# Antibody Fv replacements against a DUF1508 domain-containing protein

The target is a DUF1508 domain-containing protein from a Sphingobacteriales bacterium.

Target sequence: MPIYRIVFANNTIVSCEEDTQNRPLNTDVYYEKDGQGRLMFAYIKAETFVEAVVMASDLMEQAAKSASLPSKERT

Starting Fv: VH: EVQLQQSGPELVKPGASVKISCKASGYIVTTRQTNWVKQSHGKSLEWIGDIDDDTGKTSYNQKFKARATLTVDKSSSTAYMELRSLTSEDSAVYYCVKLTLDITPVQPFAVWGTGTTVTVSS VL: DIVMTQSPASLAVSLGQRATISCRASKSKNPSRNNNVHWYQQKPGQPPKLLIYLASRLASGVPVRFSGSGSGTDFTLNIHPVEEEDVATYYCQHESKHKNTFGSGTKLEIK

The predicted pose of the binder on its target:
């Protein structure tokens, strides 16, 4: 299954590209936040660009609702 | 705003080839893939293939693989579809399609080209 | 390859009534995750327009009277209430990496 790399800035997506490195993920979503709890990037297992964008959008909504979300939370 | 401007209509004879262009402009974030779709007059849609806009790597529907060639020119943000050995069954509207996303709110959407009508004369 | 079987081929509905269009996928490729089935509307002389993505998500600018449902192999597009501007042909699509297949379309008319 493809892995997409999502880069965030200012509560929006600034890039969404398939990761050509074929890195293994133990979960469908891996993400990291900065010191202010803002999303920095994510790696998302998704079959398509559409699926990856939706999963990233859902992650953004969850992060906006909770400042206490763990920086490496999986879904 | 993302736009996919296609080349104009083509009237060609059986056995000839056609090369259709699709120029992308105005996008911020989009897939690197350009898809090509055939729609025969009033009929269902058929996927022809896709191409990676950056690497030029192609994938084809087996139905079209022998006669279709997809290429890109990165410097002009233009993708091309060539279809060879045309018959009357190739008379159709051909679309390029790219997926992109909006950021307000973040969601995917599809951009379809303006369409290129190909008529293969009898 | 996944084949999308769409029904009915044509549908005549009175204004204000419900239109229901079905698609069945020949197999489910990833049944525990997102459904990569999309719905398009096409009016004469125009390219297709995305209505619903991932089976049930409404595209931006699409009226809420459009809705999608389903998972696995069975997918449905509903239009309620049907309005004059909904006269169009509707297509389902299964999307996967480097493979796309479309249903044969459903022509909606007002009776």
């Amino acid at each position: 299954m493809p892995i997409y790399r999502i880069v965030f800035a200012n509560n929006t997506i600034v890039s969404c590209e398939e990761d050509t490195q074929n890195r293994p993920l133990n979960t469908d979503v891996y993400y990291e936040k900065d010191g202010q709890g803002r999303l920095m990037f994510a790696y998302i297992k998704a079959e398509t660009f559409v699926e990856a964008v939706v999963m990233a959008s859902d992650l953004m909504e969850q992060a906006a609702k909770s400042a206490s979300l763990p920086s490496k939370e999986r879904t | 705003e993302v736009q996919l401007q296609q080349s104009g209509p083509e009237l060609v004879k059986p056995g000839a080839s056609v090369k259709i262009s699709c120029k992308a402009s105005g996008y911020i974030v989009t897939t690197r893939q350009t898809n090509w779709v055939k729609q025969s007059h009033g009929k269902s849609l058929e996927w022809i293939g896709d191409i990676d806009d950056d690497t030029g790597k192609t994938s084809y529907n087996q139905k079209f693989k022998a006669r279709a060639t997809l290429t890109v020119d990165k410097s002009s943000s233009t993708a091309y579809m060539e279809l060879r050995s045309l018959t009357s069954e190739d008379s159709a509207v051909y679309y390029c399609v790219k997926l992109t996303l909006d950021i307000t709110p973040v969601q995917p959407f599809a951009v379809w080209g303006t369409g290129t009508t190909v008529t293969v004369s009898s | 390859d996944i084949v999308m079987t769409q029904s009915p081929a044509s549908l005549a509905v009175s204004l204000g009534q419900r239109a229901t269009i079905s698609c069945r996928a020949s197999k489910s490729k990833n049944p525990s995750r997102n459904n990569n089935v999309h719905w398009y509307q096409q009016k004469p002389g125009q390219p297709p327009k995305l209505l619903i993505y991932l089976a049930s998500r409404l595209a931006s600018g699409v009226p809420v009277r459009f809705s999608g449902s389903g998972s696995g192999t069975d997918f449905t597009l509903n239009i309620h209430p049907v309005e004059e501007e909904d006269v169009a042909t509707y297509y389902c699509q299964h999307e996967s990496k480097h493979k796309n297949t479309f249903g044969s379309g459903t022509k909606l008319e007002i009776k």

All structures and binding outcomes here come from computation, and none has been measured.

## H:I103S + L:E95T

H:I103S + L:E95T leaves the Fv an about equally good binder in the prediction. (H: and L: mark the heavy and light chains, each numbered sequentially; target residues have no prefix.)

H:I103 only grazes T12 and I13, so serine has little to lose. L:E95 rests against T48, which the shorter threonine hardly reaches. The starting Fv remains the working design.

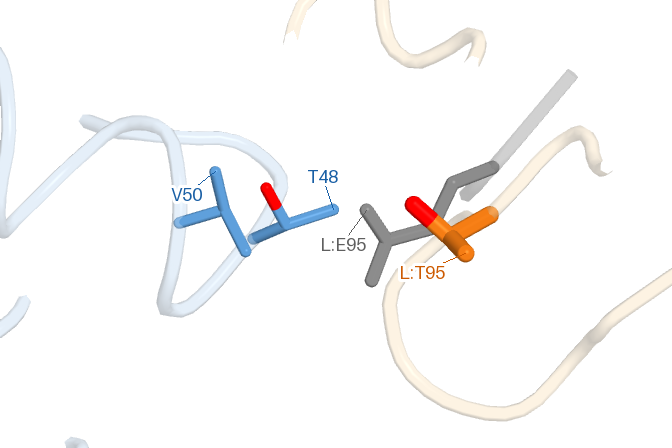
L:E95T near T48 and V50, with the old side chain gray, the new one orange and target residues blue. Throughout, dashed lines are the polar contacts of just the one model drawn; the text counts only contacts that most of the models share.

## H:T31V + H:L99I + L:Y53S

H:T31V + H:L99I + L:Y53S greatly weakens predicted binding. Valine keeps the F49 contact of H:T31, but isoleucine at H:99 holds only V50, where leucine also reached F49. Framework residue L:Y53 covers V50 and V54 on the target's helix, while serine just brushes V54. Less burial of this hydrophobic face is a plausible cause, and the mutant is dropped.

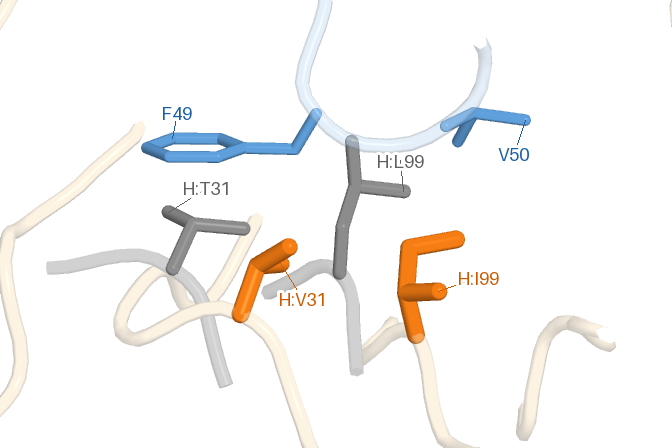
H:L99I and H:T31V beside F49 and V50.

## H:L99D + H:V106D + L:N30R + L:N36V

Compared with the working design, H:L99D + H:V106D + L:N30R + L:N36V shows a large predicted loss of affinity. The model finds no reliable placement, so only the old contacts can guide us.

H:L99 lies against F49 and V50, and H:V106 against I13, S57 and M60. Aspartates there would probably be costly to strip of water. Valine also cannot make L:N36's side-chain hydrogen bonds to T48 and E51. L:N30 has no lasting contact to lose.

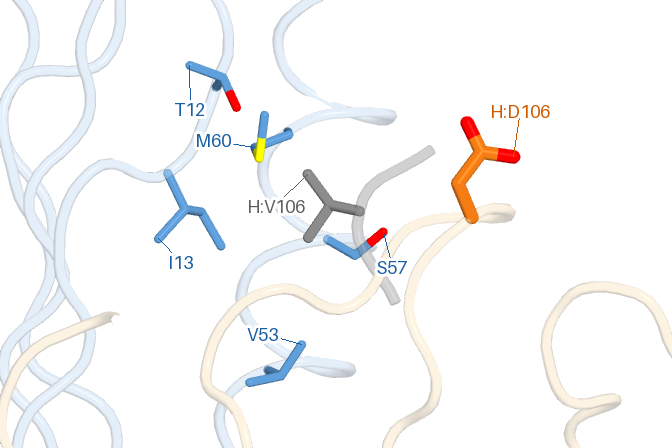
H:V106D laid onto the earlier pose, near I13, S57 and M60.

## H:T30S + H:R32L + L:Y53E

H:T30S + H:R32L + L:Y53E leaves the Fv a much weaker predicted binder. The pose moves, with H:S30 hydrogen bonding to the I13 backbone and the formerly idle H:32 position meeting I13, V14, F49 and V53.

However, glutamate at L:53 scarcely touches V50 and V54, H:L101 loses V53, and H:D52 ends up near the like-charged E17. These costs seem to outweigh the new contacts.

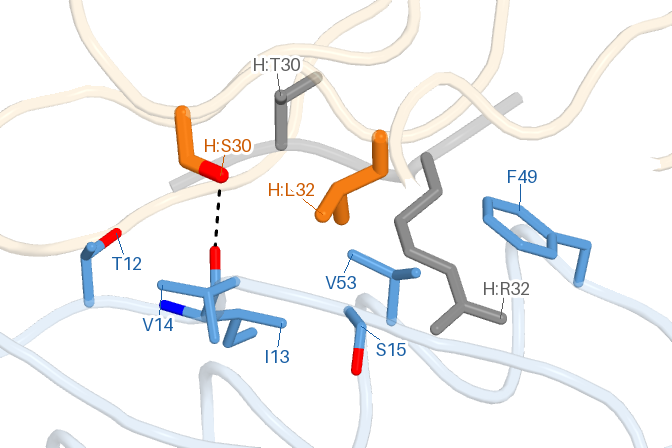
H:R32L and H:T30S near I13, V14, F49 and V53, with the old binder laid onto the new pose.

## H:L101Y + L:N34K + L:R57V

H:L101Y + L:N34K + L:R57V leaves predicted binding essentially unchanged. Tyrosine extends H:101 from V53 to I13 and F49, and hydrogen bonds to the backbone of V14 and S15. L:57 loses V54 and its salt bridge to D58, while L:K34 picks up D58 in place of asparagine's hydrogen bond to E51. Gains and losses may cancel, and the working design stays.

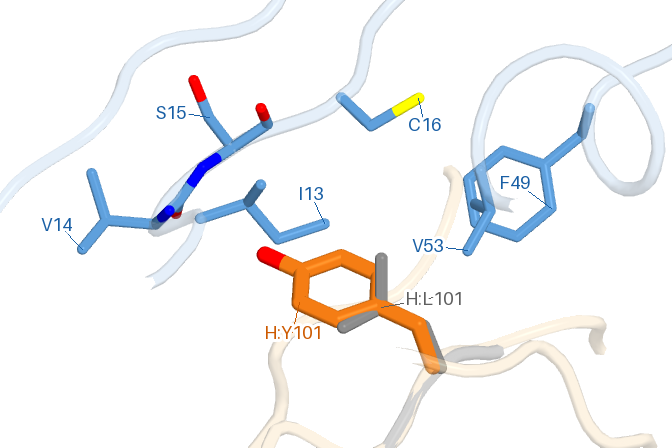
H:L101Y among I13, V14, S15, F49 and V53.

## L:R33L + L:S96G

Against the working design, L:R33L + L:S96G shows a loss of predicted affinity. Leucine gives up the L:R33 salt bridge to D28 and finds no other partner. Glycine gives up the L:S96 contact with E47, and H:P108 slips off V54. Any of these losses could contribute.

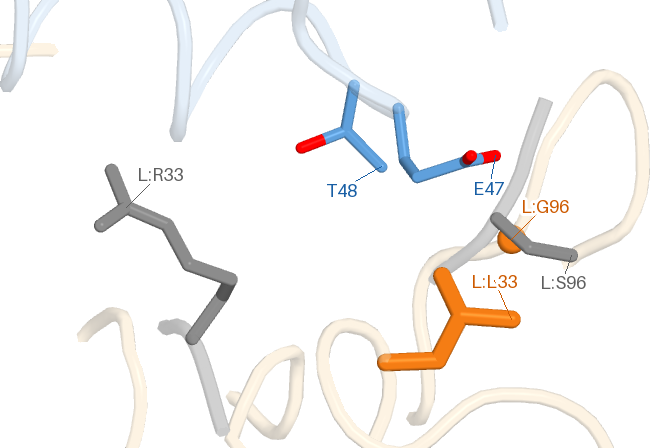
L:R33L and L:S96G with E47 and T48, the old binder laid onto the new pose.

## H:V29F + H:V106Y

H:V29F + H:V106Y leaves the Fv a weaker binder in the model. Phenylalanine meets the same V14 and S15 as H:V29. H:Y106 keeps I13 and the backbone hydrogen bond to S57, but trades packing against S57 and M60 for T12. H:P108 loses V53 and V54, suggesting that the added bulk unseats CDR-H3 from the helix.

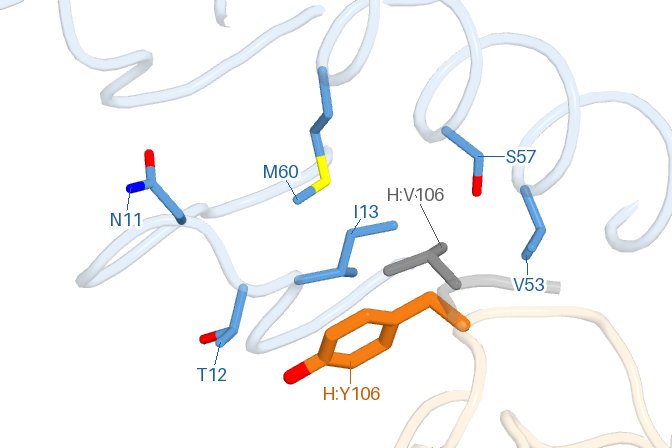
H:V106Y near T12, I13, S57 and M60.

## H:L99N + H:V106Q

H:L99N + H:V106Q strengthens predicted binding and becomes the working design. Asparagine retains leucine's contacts with F49 and V50. Glutamine leaves S57 and M60, lies along T12 and I13, and hydrogen bonds to the I13 backbone.

A flexible, neutral amide suits exposed strand backbone, which may explain the gain, though neither replacement is tested alone.

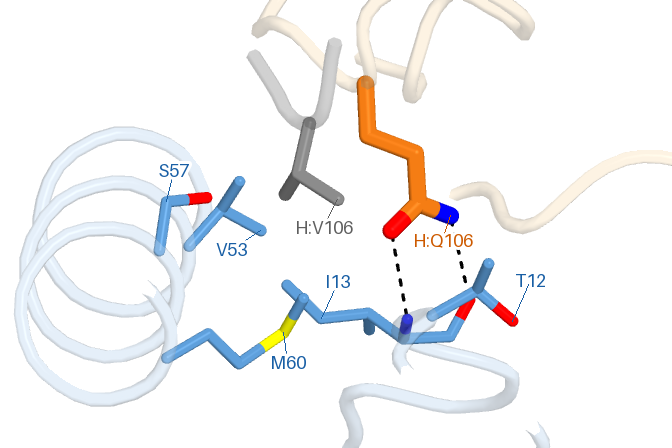
H:V106Q beside T12, I13, S57 and M60.

## H:T31L + H:T100N + L:N36K + L:R57Y

Relative to the new working design, H:T31L + H:T100N + L:N36K + L:R57Y shows a steep predicted loss of affinity, with no trustworthy pose. Beforehand, H:T31 touches F49, H:T100 skims it, L:N36 hydrogen bonds to T48 and E51, and L:R57 pairs with D58. Lysine might look attractive near E51, but it is probably too long to reproduce asparagine's geometry. The cause cannot be isolated.

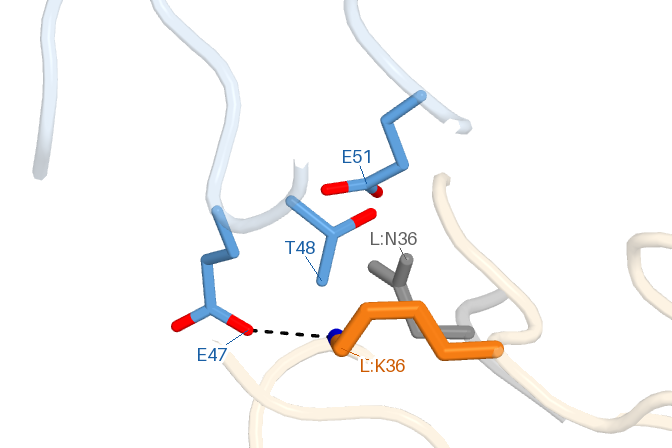
L:N36K with E47, T48 and E51.

## H:I28G + L:N34Y + L:K97H

H:I28G + L:N34Y + L:K97H leaves the Fv a stronger predicted binder, and all three replacements carry forward. H:28 has no stable contact before or after. L:N34 touches only E51, whereas tyrosine spreads across E51, V54 and M55.

Histidine at L:97 keeps P2, exchanges the E18 salt bridge for a hydrogen bond, and adds a backbone hydrogen bond to E47. Wider helix coverage and these polar contacts could both help, even as L:R33 loses its hold on M1, K45 and E51.

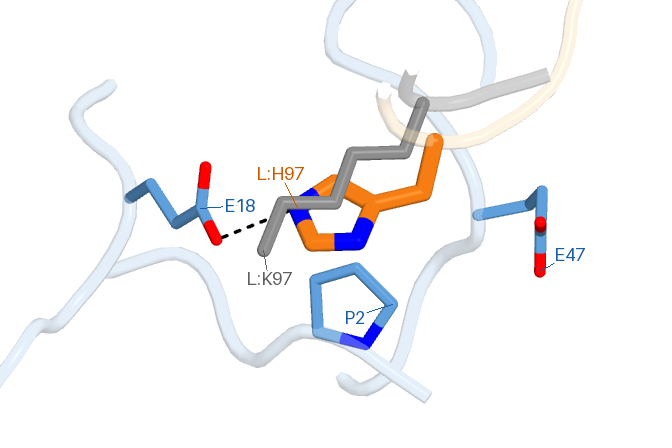
L:K97H with P2, E18 and E47.

## H:T30S + L:P31K + L:R33K

H:T30S + L:P31K + L:R33K leaves computed binding about where it was, and is not adopted. Serine skims C16 and F49 just as threonine does, and L:K31 gains only faint contact with M1 and E47. L:K33 loses the D28 salt bridge, so that pair looks dispensable in this background.

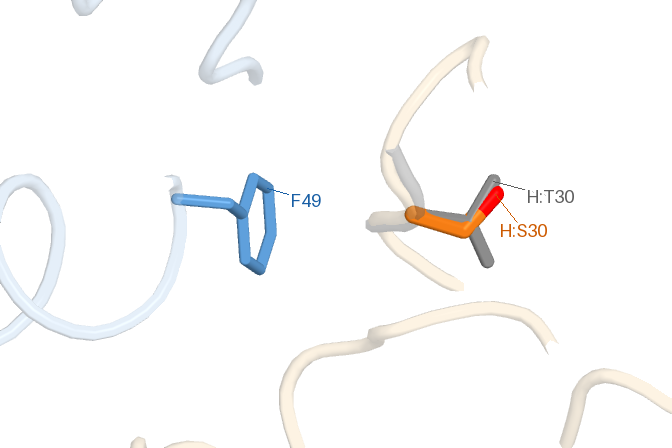
H:T30S near F49.

## H:T31I + H:L101F + L:Y34W + L:H38D

Compared with the working design, H:T31I + H:L101F + L:Y34W + L:H38D shows a large drop in predicted affinity. Phenylalanine adds V14 and S15 to the contacts of H:101, but H:V29 loses those same residues, and H:I31 leaves F49. Tryptophan covers what L:Y34 already covers.

L:D38 loses histidine's light touch on V50, and L:N36 loses its T48 hydrogen bond. Since tyrosine at H:101 is tolerated in an earlier mutant, ring size alone is an unlikely explanation.

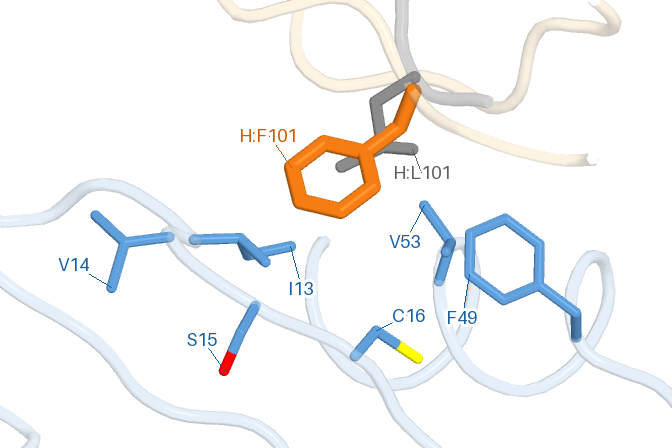
H:L101F among I13, V14, S15, F49 and V53.

## H:R32Y + H:N99D + L:K29H + L:R57W

H:R32Y + H:N99D + L:K29H + L:R57W leaves the Fv a far weaker predicted binder. H:R32 by now forms a salt bridge with E17, which tyrosine forfeits for glancing contact with V14 and S15. H:99 shifts from F49 to V50, putting a charge against a hydrophobic side chain.

L:29 stays marginal near E47, and L:W57 gains a firmer contact with V54. CDR-H1 also lets go of F49 and loses H:V29's strand contacts, so the heavy-chain changes are the likelier cause.

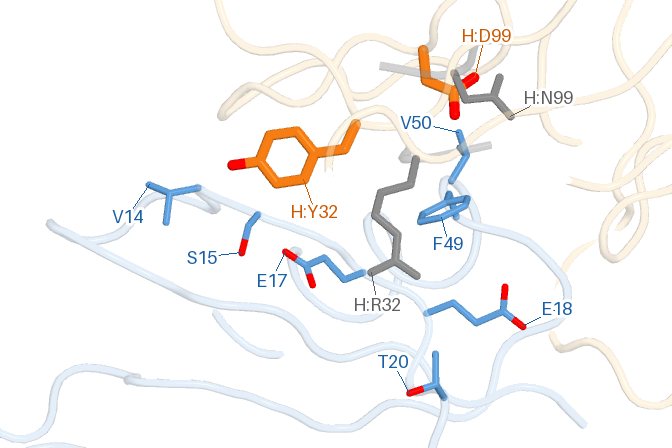
H:R32Y and H:N99D with V14, S15, E17, F49 and V50.

## H:T30W + H:P108I

H:T30W + H:P108I sharply weakens predicted binding, and the model cannot settle on a pose. H:T30 just reaches C16 and F49, where tryptophan may not fit. H:P108 sits on V50 and V53. Isoleucine is hydrophobic too, but lacks the ring that restrains the backbone and perhaps shapes CDR-H3.

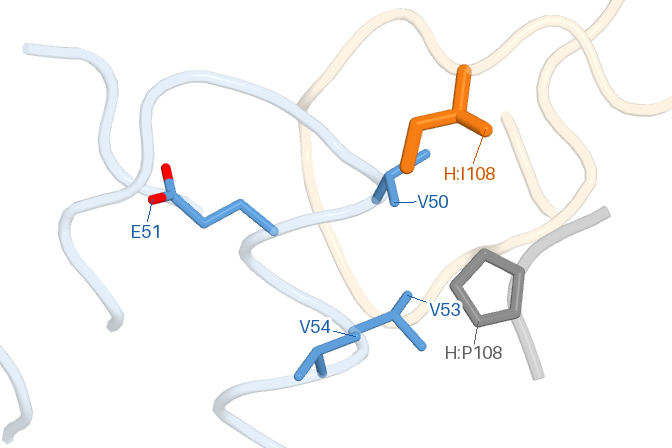
H:P108I laid onto the earlier pose, near V50, V53 and V54.

## H:T31D + H:L101V + L:H38R + L:L54T

Next to the working design, H:T31D + H:L101V + L:H38R + L:L54T shows no real change in predicted affinity, and is set aside. H:D31 keeps F49, H:V101 keeps F49 and V53 but loses I13, and L:R38 remains marginal at V50.

Threonine gives up most of L:L54's contact with V50 and V54, and L:N36 loses its T48 hydrogen bond. Neighbors may compensate, as L:Y53 gains V54 and H:V29 gains I13.

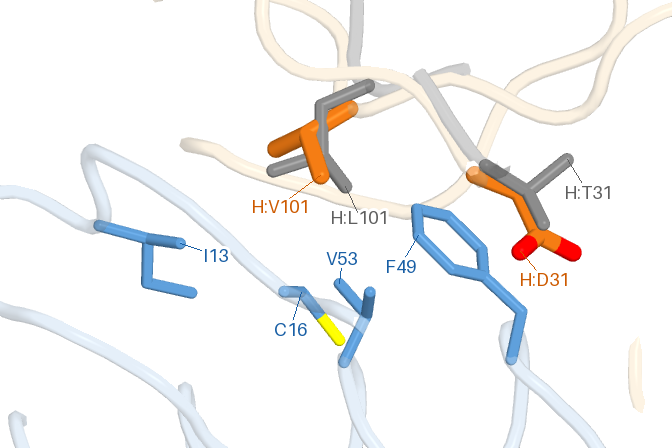
H:L101V and H:T31D near I13, F49 and V53.

## H:T31S + L:P31K + L:S32A + L:R57Q

H:T31S + L:P31K + L:S32A + L:R57Q leaves the Fv a stronger binder in the prediction and becomes the working design. H:S31 keeps F49, L:K31 brushes M1, and L:Q57 drops arginine's faint contact with V54.

Alanine removes the L:S32 hydrogen bond to E51, but the L:R33 backbone now makes one, and H:N99 regains V50. The new side chains' own contacts do not explain the gain; a small resettling of CDR-L1 might.

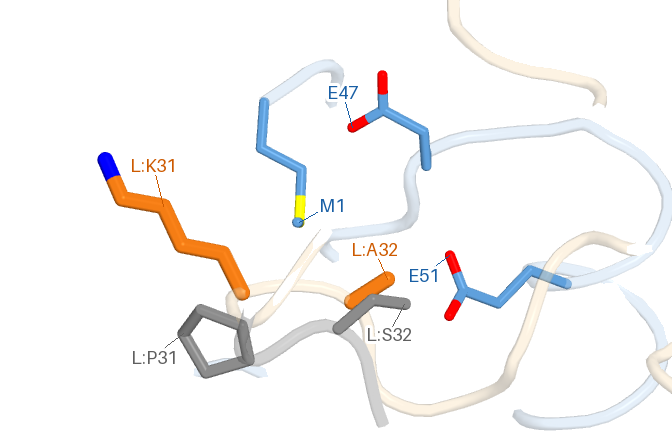
L:S32A and L:P31K near M1, E47 and E51.

## H:P108N + L:N36L + L:Y53L + L:E95H

H:P108N + L:N36L + L:Y53L + L:E95H greatly weakens predicted binding and is dropped. Asparagine keeps little of proline's contact with V50, V53 and V54, and L:L53 holds V50 but loses V54. L:L36 trades the T48 hydrogen bond for contact with E47, while L:H95 hardly reaches T48. H:R32 also loses E17. The grip probably loosens along the whole helix face.

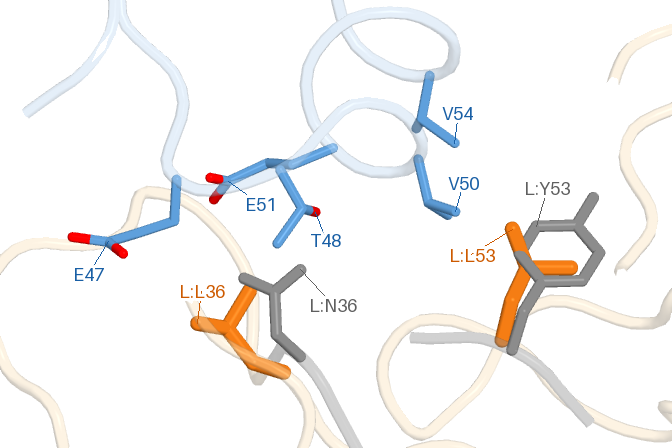
L:N36L and L:Y53L near E47, T48, V50 and V54.

## What this target wants from a binder

The best design carries H:I28G + H:T31S + H:L99N + H:V106Q + L:P31K + L:S32A + L:N34Y + L:R57Q + L:K97H. It is predicted to bind far better than the start, with a confidently modelled interface.

Final Fv: VH: EVQLQQSGPELVKPGASVKISCKASGYGVTSRQTNWVKQSHGKSLEWIGDIDDDTGKTSYNQKFKARATLTVDKSSSTAYMELRSLTSEDSAVYYCVKNTLDITPQQPFAVWGTGTTVTVSS VL: DIVMTQSPASLAVSLGQRATISCRASKSKNKARYNNVHWYQQKPGQPPKLLIYLASQLASGVPVRFSGSGSGTDFTLNIHPVEEEDVATYYCQHESHHKNTFGSGTKLEIK

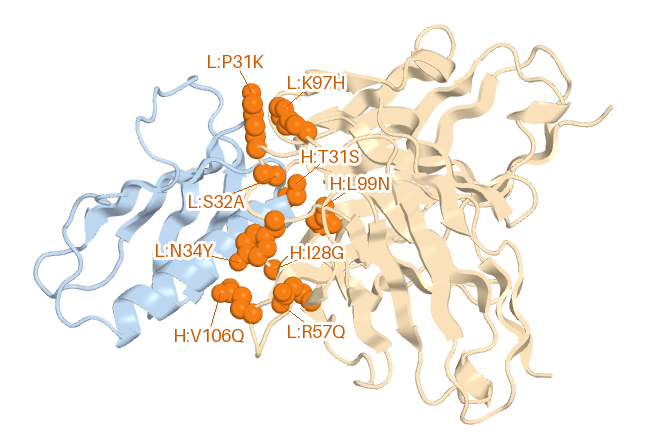
The final complex, with the target pale blue, the binder pale orange and side chains that differ from the start as orange spheres.

The predictions favor close coverage of the hydrophobic helix face formed by F49, V50, V53, V54 and M55. H:P108, L:Y53 and L:Y34 supply rings, supported by H:L101 and L:L54, which appear more forgiving. Near F49 they favor small polar side chains, serine at H:31 and asparagine at H:99.

Around that face, they favor well-placed polar partners: H:Q106 for the I13 backbone, H:R32 for E17, L:H97 for E18 and E47, L:N36 for T48, and the CDR-L1 backbone for E51. H:V29 covers the strand at V14 and S15. A salt bridge to D58 appears optional, and L:Y34 ends up hydrogen bonding there instead.

The predictions argue against replacing H:P108, L:Y53, L:N36 or H:R32, against aspartate at H:99, and against aliphatic side chains at H:31 or aromatic ones at L:57. Every mutant with one of these changes fares much worse in the model, although each carries other replacements that may share the blame.